Nanobody design against a fungal carbonic anhydrase

Target, carbonic anhydrase from leotiomyceta: MAKALQASRAGTVVISCSDPRLNPYQVLGIDPNLRATMVRNAGGRVNEDVIKTLTVLQTIASPGTIAVMHHTDCGLTHVHDDDVKKALIKIAPEKEEAISSMKFGEIKNSVREDLELLRASPYINKDTQIVGLKYDINTGELSVVEERKSEL

Starting nanobody, numbered sequentially like the target: QVQLVESGGGLVQAGGSLRLSCAASGFTSGTSTTHWYRQAPGKEREWVAAIQSRNGITHYADSVKGRFTISRDNAKNTVYLQMNSLKPEDTAVYYCNVIHINGGGNLYVYWGQGTQVTVSS

In silico complex, binder last:
């Protein structure tokens, strides 16, 4: 089964925020019967868990495109690390030292940061297309996030 | 090979109209979202409008709502931007951008070369 899926370099993996108002299939106009995999977390950020998931998907499906899509008005843009830590300390005060060292990230300009993480990773197939997308959940604007332009 | 060719730009007096075209060729079956962007000298590129091929839904930047209309002719595989009541602030190079997902589920991003719109007072 996995070898048959791996033989095709087709399909897109979309990394996006878990915000329930966001429907990545609808935003991108993807037919649910097409080969698109949705990987969702807080903020749609590329982290170690996402890299692991992509590695597994590369083994069984060998996607041609990885798209990182961040949207405006995401929960993380309204919550700072300190606010999350304070709430966690109330829940598990005995873990205060461990909580103090946690990082939850800032959403601002995060698409480019995440694209760089994917491109720098030795575990991501170099032939895979990597695309950054920014979606305005209030207006419906979907834009491509440009990489740094090469100097002429 | 996929190509996007913008046309219809030019010089027009304030209050006038222009119709931009984005002609696409080489696309296979699938779905596309076409965007118009514009970039004035010394400014960052600005999103203007979008249309999705699958459902025909359109979106507009606040700065152009009521003045610009995006549409698609499926038979010609061409997207249009009708620009009415043009202002000097609309002066820019206008770019067509297509996000295409083909029948195999692969996502591709294409850009045209741009067409100049100049609005004089």
């Amino acid at each position: 089964m996995a070898k048959a899926l791996q033989a095709s370099r087709a399909g897109t993996v979309v990394i996006s925020c878990s915000d329930p108002r966001l429907n990545p299939y609808q935003v991108l106009g993807i037919d649910p019967n097409l080969r698109a995999t949705m990987v969702r977390n807080a903020g749609g950020r590329v982290n170690e868990d996402v890299i692991k998931t992509l590695t597994v998907l590369q083994t069984i499906a060998s996607p041609g495109t990885i798209a990182v899509m961040h949207h405006t008005d995401c929960g993380l843009t309204h919550v700072h690390d300190d606010d999350v830590k304070k709430a966690l300390i109330k829940i598990a005060p005995e873990k205060e030292e461990a909580i103090s060292s946690m990082k939850f990230g800032e959403i601002k300009n995060s698409v480019r940061e995440d694209l760089e993480l994917l491109r720098a990773s030795p575990y991501i197939n170099k032939d895979t297309q990597i695309v950054g997308l920014k979606y305005d959940i209030n207006t419906g604007e979907l834009s491509v996030v440009e990489e740094r332009k090469s100097e002429l | 090979q996929v190509q996007l060719v913008e046309s219809g730009g030019g010089l027009v007096q304030a209050g006038g109209s222009l119709r931009l075209s984005c002609a696409a060729s080489g696309f296979t079956s699938g779905t596309s979202t076409t965007h118009w962007y514009r970039q004035a000298p010394g400014k960052e590129r600005e999103w203007v409008a979008a249309i999705q091929s699958r459902n025909g839904i359109t979106h507009y930047a606040d700065s152009v709502k009521g003045r610009f209309t995006i549409s698609r002719d499926n038979a010609k595989n061409t997207v249009y931007l009708q620009m009415n009541s043009l202002k000097p602030e609309d002066t820019a190079v206008y770019y067509c951008n297509v996000i295409h997902i083909n029948g195999g589920g692969n996502l591709y991003v294409y850009w045209g070369q741009g067409t100049q719109v100049t609005v004089s007072s």

All structures and effects described here were computed, not measured, and the rankings reflect a model's assessment of each predicted interface.

The first step combined R54Y, G105P and Y108R, and ranked lower than the starting design. The model could not place this variant reliably. Binder Arg54 had rested against target Asp31, Gly105 had hydrogen-bonded to target Thr12 through its backbone, and Tyr108 had only grazed target Gln129. Tyrosine removes a charge suited to aspartate and proline lacks a backbone NH, so either could have contributed.

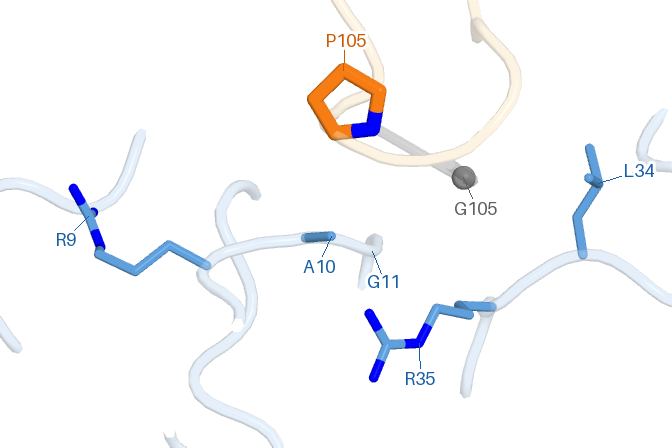
G105P, laid onto the earlier pose near target Arg9, Ala10 and Gly11, with the old side chain gray, the new one orange and target residues blue. Dashes in these pictures mark polar contacts in a single prediction; the text goes by what most predictions agree on, which may be fewer bonds.

With I101V, G103T and L107Y, all in CDR3, the design again ranked lower and had no dependable pose. Binder Ile101 had packed against target Ile30, while Gly103 had scarcely reached target Leu34. Leu107 had both packed against and made backbone hydrogen bonds to target Thr12 and Thr65, so it had the most to lose.

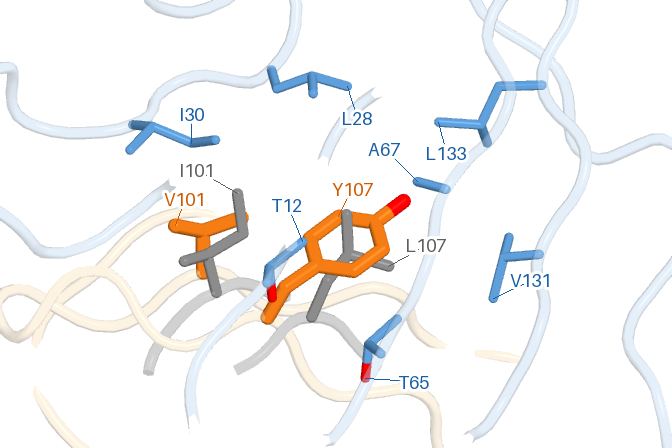
L107Y and I101V near target Thr12, Ile30, Thr65 and Val131.

Pairing G104L with L107Y also ranked below the baseline, with the pose uncertain. Binder Gly104 had only brushed target Ala10, Gly11 and Arg35. Tyr107 was common to this step and the previous one, suggesting that its polar-tipped ring suited the leucine's site poorly, though it was never tested alone.

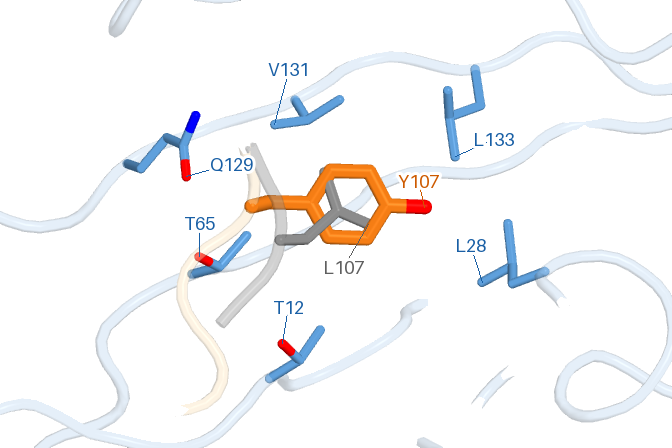
L107Y beside target Thr12, Thr65, Val131 and Leu133.

Next, I99Y and G104S ranked far higher and became the baseline. Binder Ile99 had packed on target Leu142; tyrosine kept that contact, reached Val144 and hydrogen-bonded to the Leu142 backbone. Ser104 bonded backbone to backbone with target Gly11. The pose also shifted: binder Thr33 bonded to target Gly29, and His35 and Tyr37 engaged target Glu141, while Asn106 and Leu107 lost some contacts. The gain may have owed as much to this reseating as to either side chain.

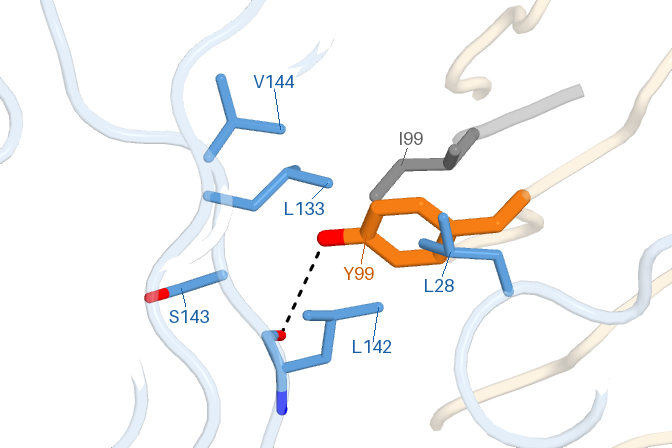
I99Y against target Leu133, Leu142 and Val144.

On its own, N106R ranked higher and was carried forward. The asparagine had packed on target Gly64 and hydrogen-bonded to Thr65, whereas arginine lay against target Gln129. Nearby, binder Gly105 gained a bond to target Thr65 and Leu107 packed on Val131, although several backbone bonds to target Gly11 and Thr12 disappeared. The longer side chain seemed to settle CDR3 toward the strand carrying Gln129 and Val131.

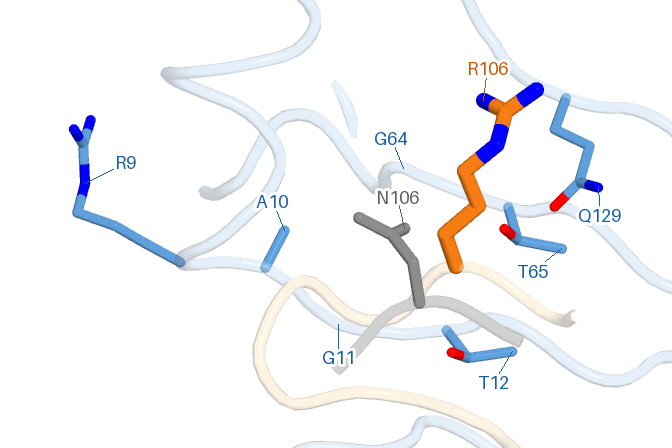
N106R among target Gly64, Thr65 and Gln129.

N55D with R106K left the ranking about level, and the baseline stayed. Binder Asp55 hydrogen-bonded to target Gln26 as asparagine had, and Lys106 packed on target Gly64 instead of Gln129. Both substitutions were chemically conservative and appeared to be tolerated.

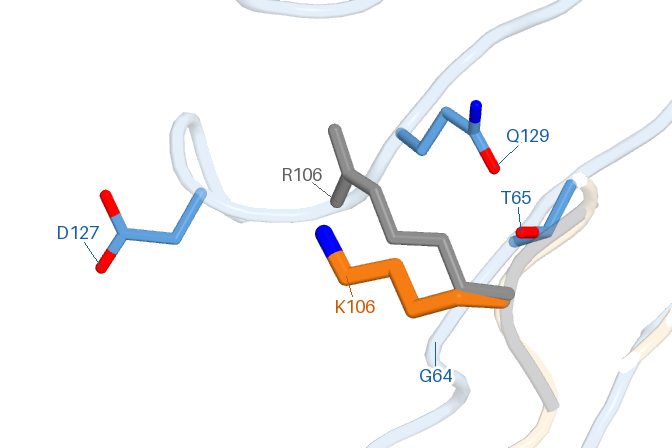
R106K near target Gly64, Thr65 and Gln129.

The step with S32T and Y99W ranked far lower. Binder residue 32 lost its faint touch on target Gly29. Tryptophan spread over target Leu133, Leu142, Ser143 and Val144, but lacked tyrosine's bond to the Leu142 backbone. The binder's Thr33 bond to target Gly29 went too, along with the His35 and Tyr37 contacts to target Glu141. The bulky indole may have gained its packing by dislodging its neighbors.

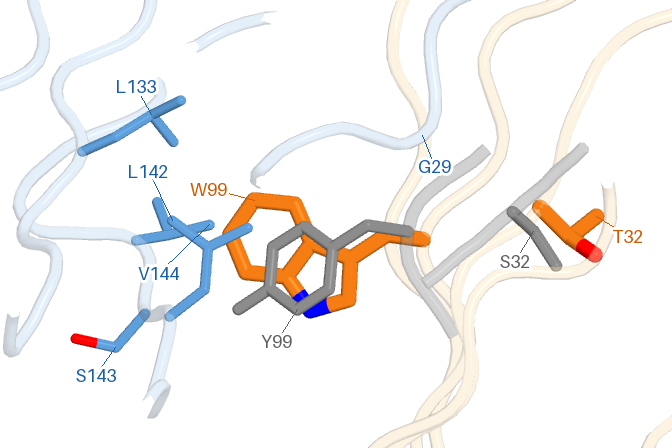
Y99W and S32T with target Gly29, Leu133, Leu142 and Val144.

S32R, G105Q and R106K together ranked far below the baseline, and no trustworthy pose emerged. Lys106 had already been tolerated, which pointed toward the other changes. Binder Ser32 had been marginal, but the Gly105 backbone had bonded to target Thr12 and Thr65, a close approach that a side chain might obstruct.

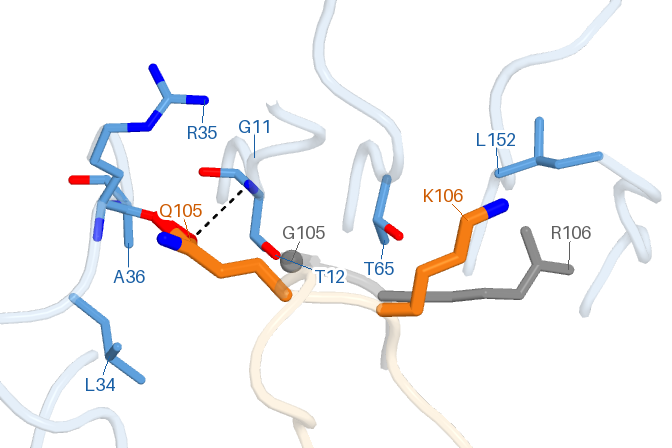
G105Q and R106K near target Gly11, Thr12 and Thr65.

Combining A50H, S104N and R106H ranked far lower too, without a reliable placement. Binder Ala50 and Ser104 had lightly touched target Gly140 and Gly11, respectively, and Arg106 had packed on target Gln129. Histidine might have crowded position 50 or lacked the reach of arginine at 106, but these effects could not be separated.

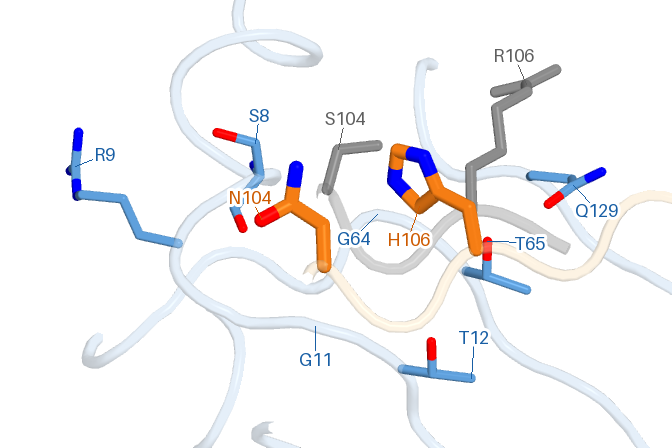
R106H and S104N, laid onto the earlier pose near target Gly11, Thr65 and Gln129.

When S104N was paired with L107I, the design ranked lower. Binder Asn104, like the serine, made only glancing contacts. Ile107 kept the backbone bond to target Gln129 and engaged Thr65, but gave up leucine's packing on target Val131 and Leu133. Binder Thr33 also lost its bond to target Gly29. Less hydrophobic packing in this pose was one possible cause.

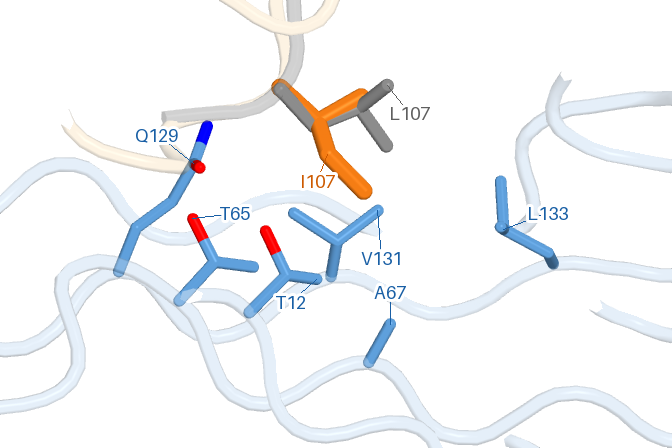
L107I among target Thr65, Gln129, Val131 and Leu133.

H59N alone ranked lower. The CDR2 histidine had packed on target Thr139 and Gly140 and hydrogen-bonded to the Thr139 backbone; asparagine retained only the Gly140 contact. Binder Arg106 also left target Gln129. The imidazole ring probably covered this turn better than a small amide could.

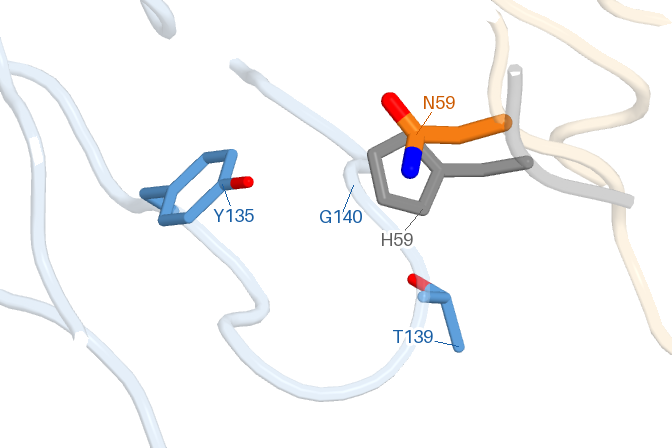
H59N beside target Tyr135, Thr139 and Gly140.

Y99I, S104G and L107I, which included two reversions to the starting residues, ranked higher and formed the new baseline. Binder Ile99 lost tyrosine's hydrogen bond but packed along target Leu142, Ser143 and Val144, while His35 bonded to the Leu142 backbone and Tyr37 ceased to. Gly104 gained a backbone bond to target Gly11. Ile107 now packed on both target Thr65 and Val131, and binder Gln52 moved from target Gln26 to Leu28 and Gly29. Tyr99 was thus dispensable here, and the value of Ile107 seemed to depend on its neighbors.

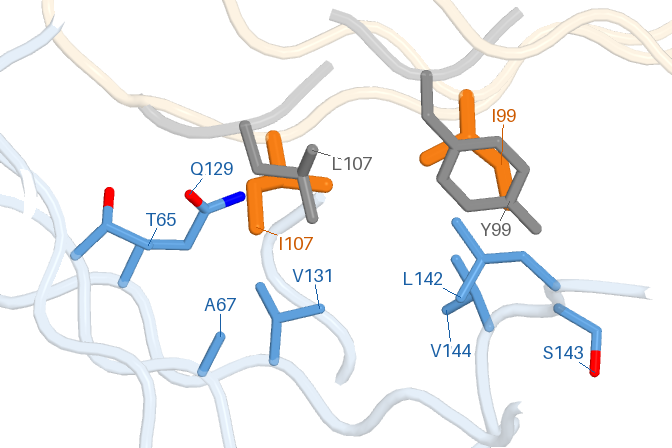
L107I and Y99I with target Thr65, Val131, Leu142 and Val144.

Adding G104Y and V109N ranked higher still, and both were kept. Binder Tyr104 preserved the backbone bond to target Gly11 and added packing on Ala10, while Asn109 lay on target Val144 as valine had. The extra cover over the target loop was a plausible benefit, but neither change was isolated.

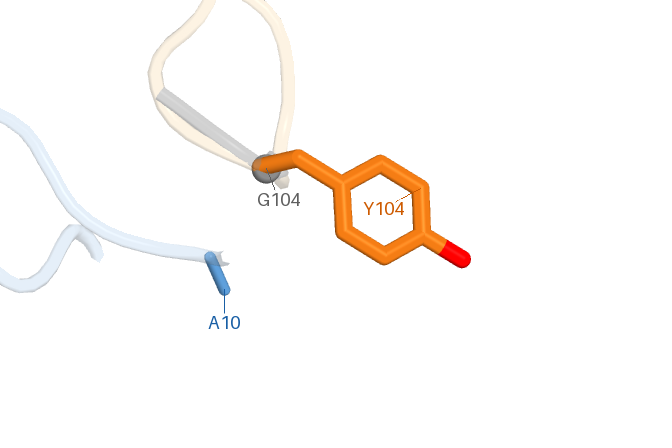
G104Y next to target Ala10.

T33G with N55S ranked lower. Binder Thr33 had only skimmed target Val27 and Leu142, and glycine made no lasting contact. The shorter Ser55 lost asparagine's bond to the target Gln26 backbone. Binder Thr31 also came away from target Gly29, and His35 lost its bond to target Leu142, perhaps because glycine loosened CDR1.

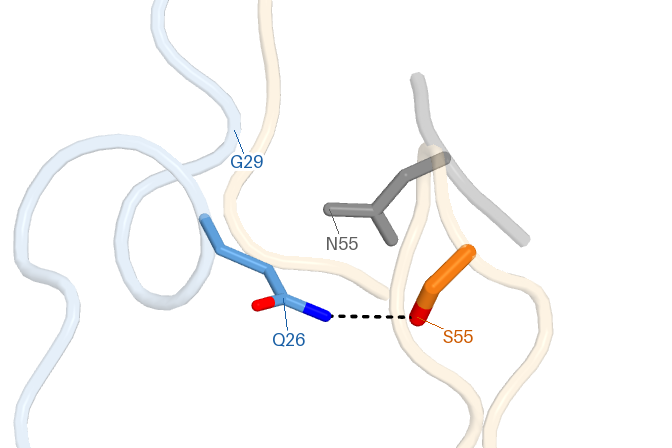
N55S near target Gln26 and Gly29.

T33N and Y104N ranked about even with the baseline and were not adopted. Binder Asn33 bonded to the target Leu28 backbone and packed on Leu142, but Gln52 moved its bonding from target Leu28 to Gln26 and Val27, so contacts were largely exchanged. Asn104 reproduced tyrosine's contacts with target Ala10 and Gly11, suggesting that an aromatic ring was unnecessary there.

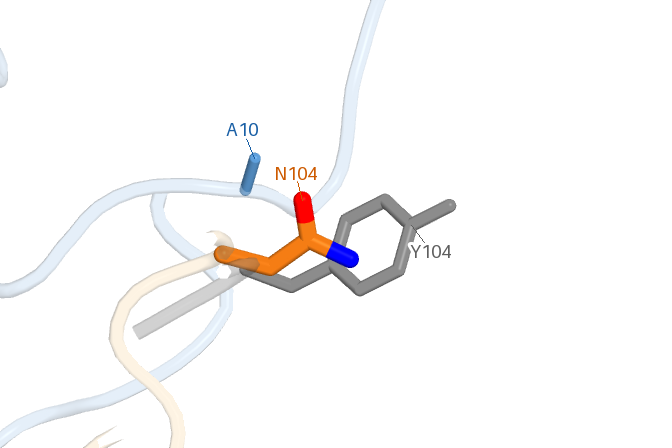
Y104N next to target Ala10.

I101M and I107F left the ranking essentially unchanged, so the baseline stood. Binder Met101 traded target Leu28 for Thr12, Ile30 and Leu34. Phe107 kept isoleucine's contacts and added target Leu28, Ala67 and Leu133. The site evidently had room for a ring, but the contacts did not explain why broader packing brought no gain.

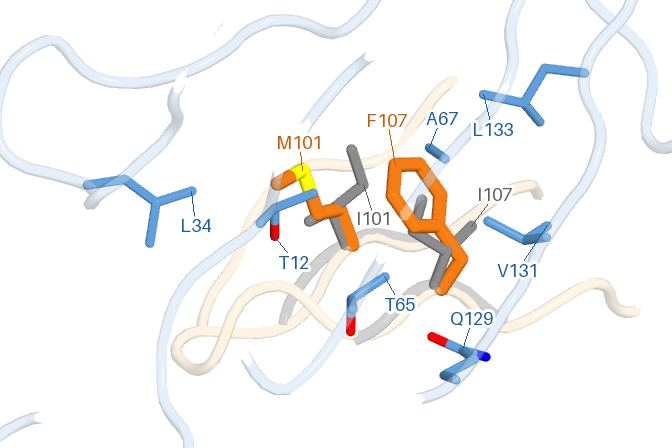
I107F and I101M among target Thr12, Leu34, Ala67, Val131 and Leu133.

The best design ranked far higher than the start, had a confidently predicted interface, and carried G104Y, N106R, L107I and V109N: QVQLVESGGGLVQAGGSLRLSCAASGFTSGTSTTHWYRQAPGKEREWVAAIQSRNGITHYADSVKGRFTISRDNAKNTVYLQMNSLKPEDTAVYYCNVIHINGYGRIYNYWGQGTQVTVSS

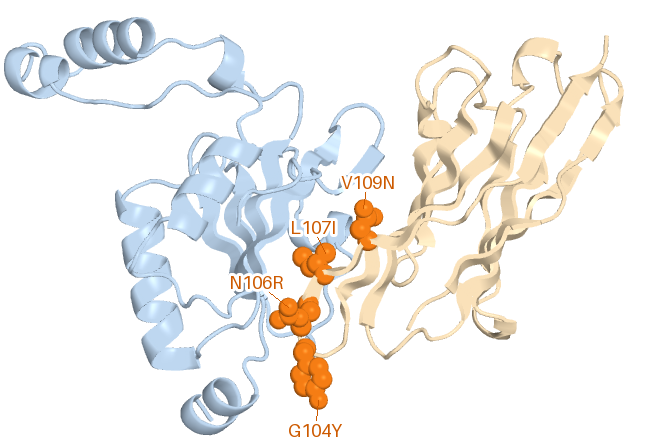
The final complex, target pale blue and binder pale orange, with side chains that differ from the start as orange spheres.

For this target, the predictions favored hydrophobic packing on the strands, surrounded by hydrogen bonds to exposed backbone. Binder Ile99 covered target Leu142 to Val144, Ile101 met Leu28, and Ile107 covered Thr65 and Val131, with phenylalanine also tolerated there. The CDR3 backbone bonded to target Gly11, Thr12 and Thr65, with glycine preferred at 105 and some latitude at 104. A long, basic residue suited 106, where arginine gave the only gain traced to a single change.

Around that core, the predictions favored keeping binder His35, Tyr37 and Trp47 against target Glu141, His59 over Thr139 and Gly140, and Arg54 in a salt bridge with Asp31. Polar side chains at binder 31, 52 and 55 served the target backbone from Gln26 to Gly29. The clearest change to avoid was asparagine at 59. Tryptophan at 99, tyrosine at 107, proline or glutamine at 105, and trimming 33 and 55 also appeared only in lower-ranked designs, though always alongside other changes.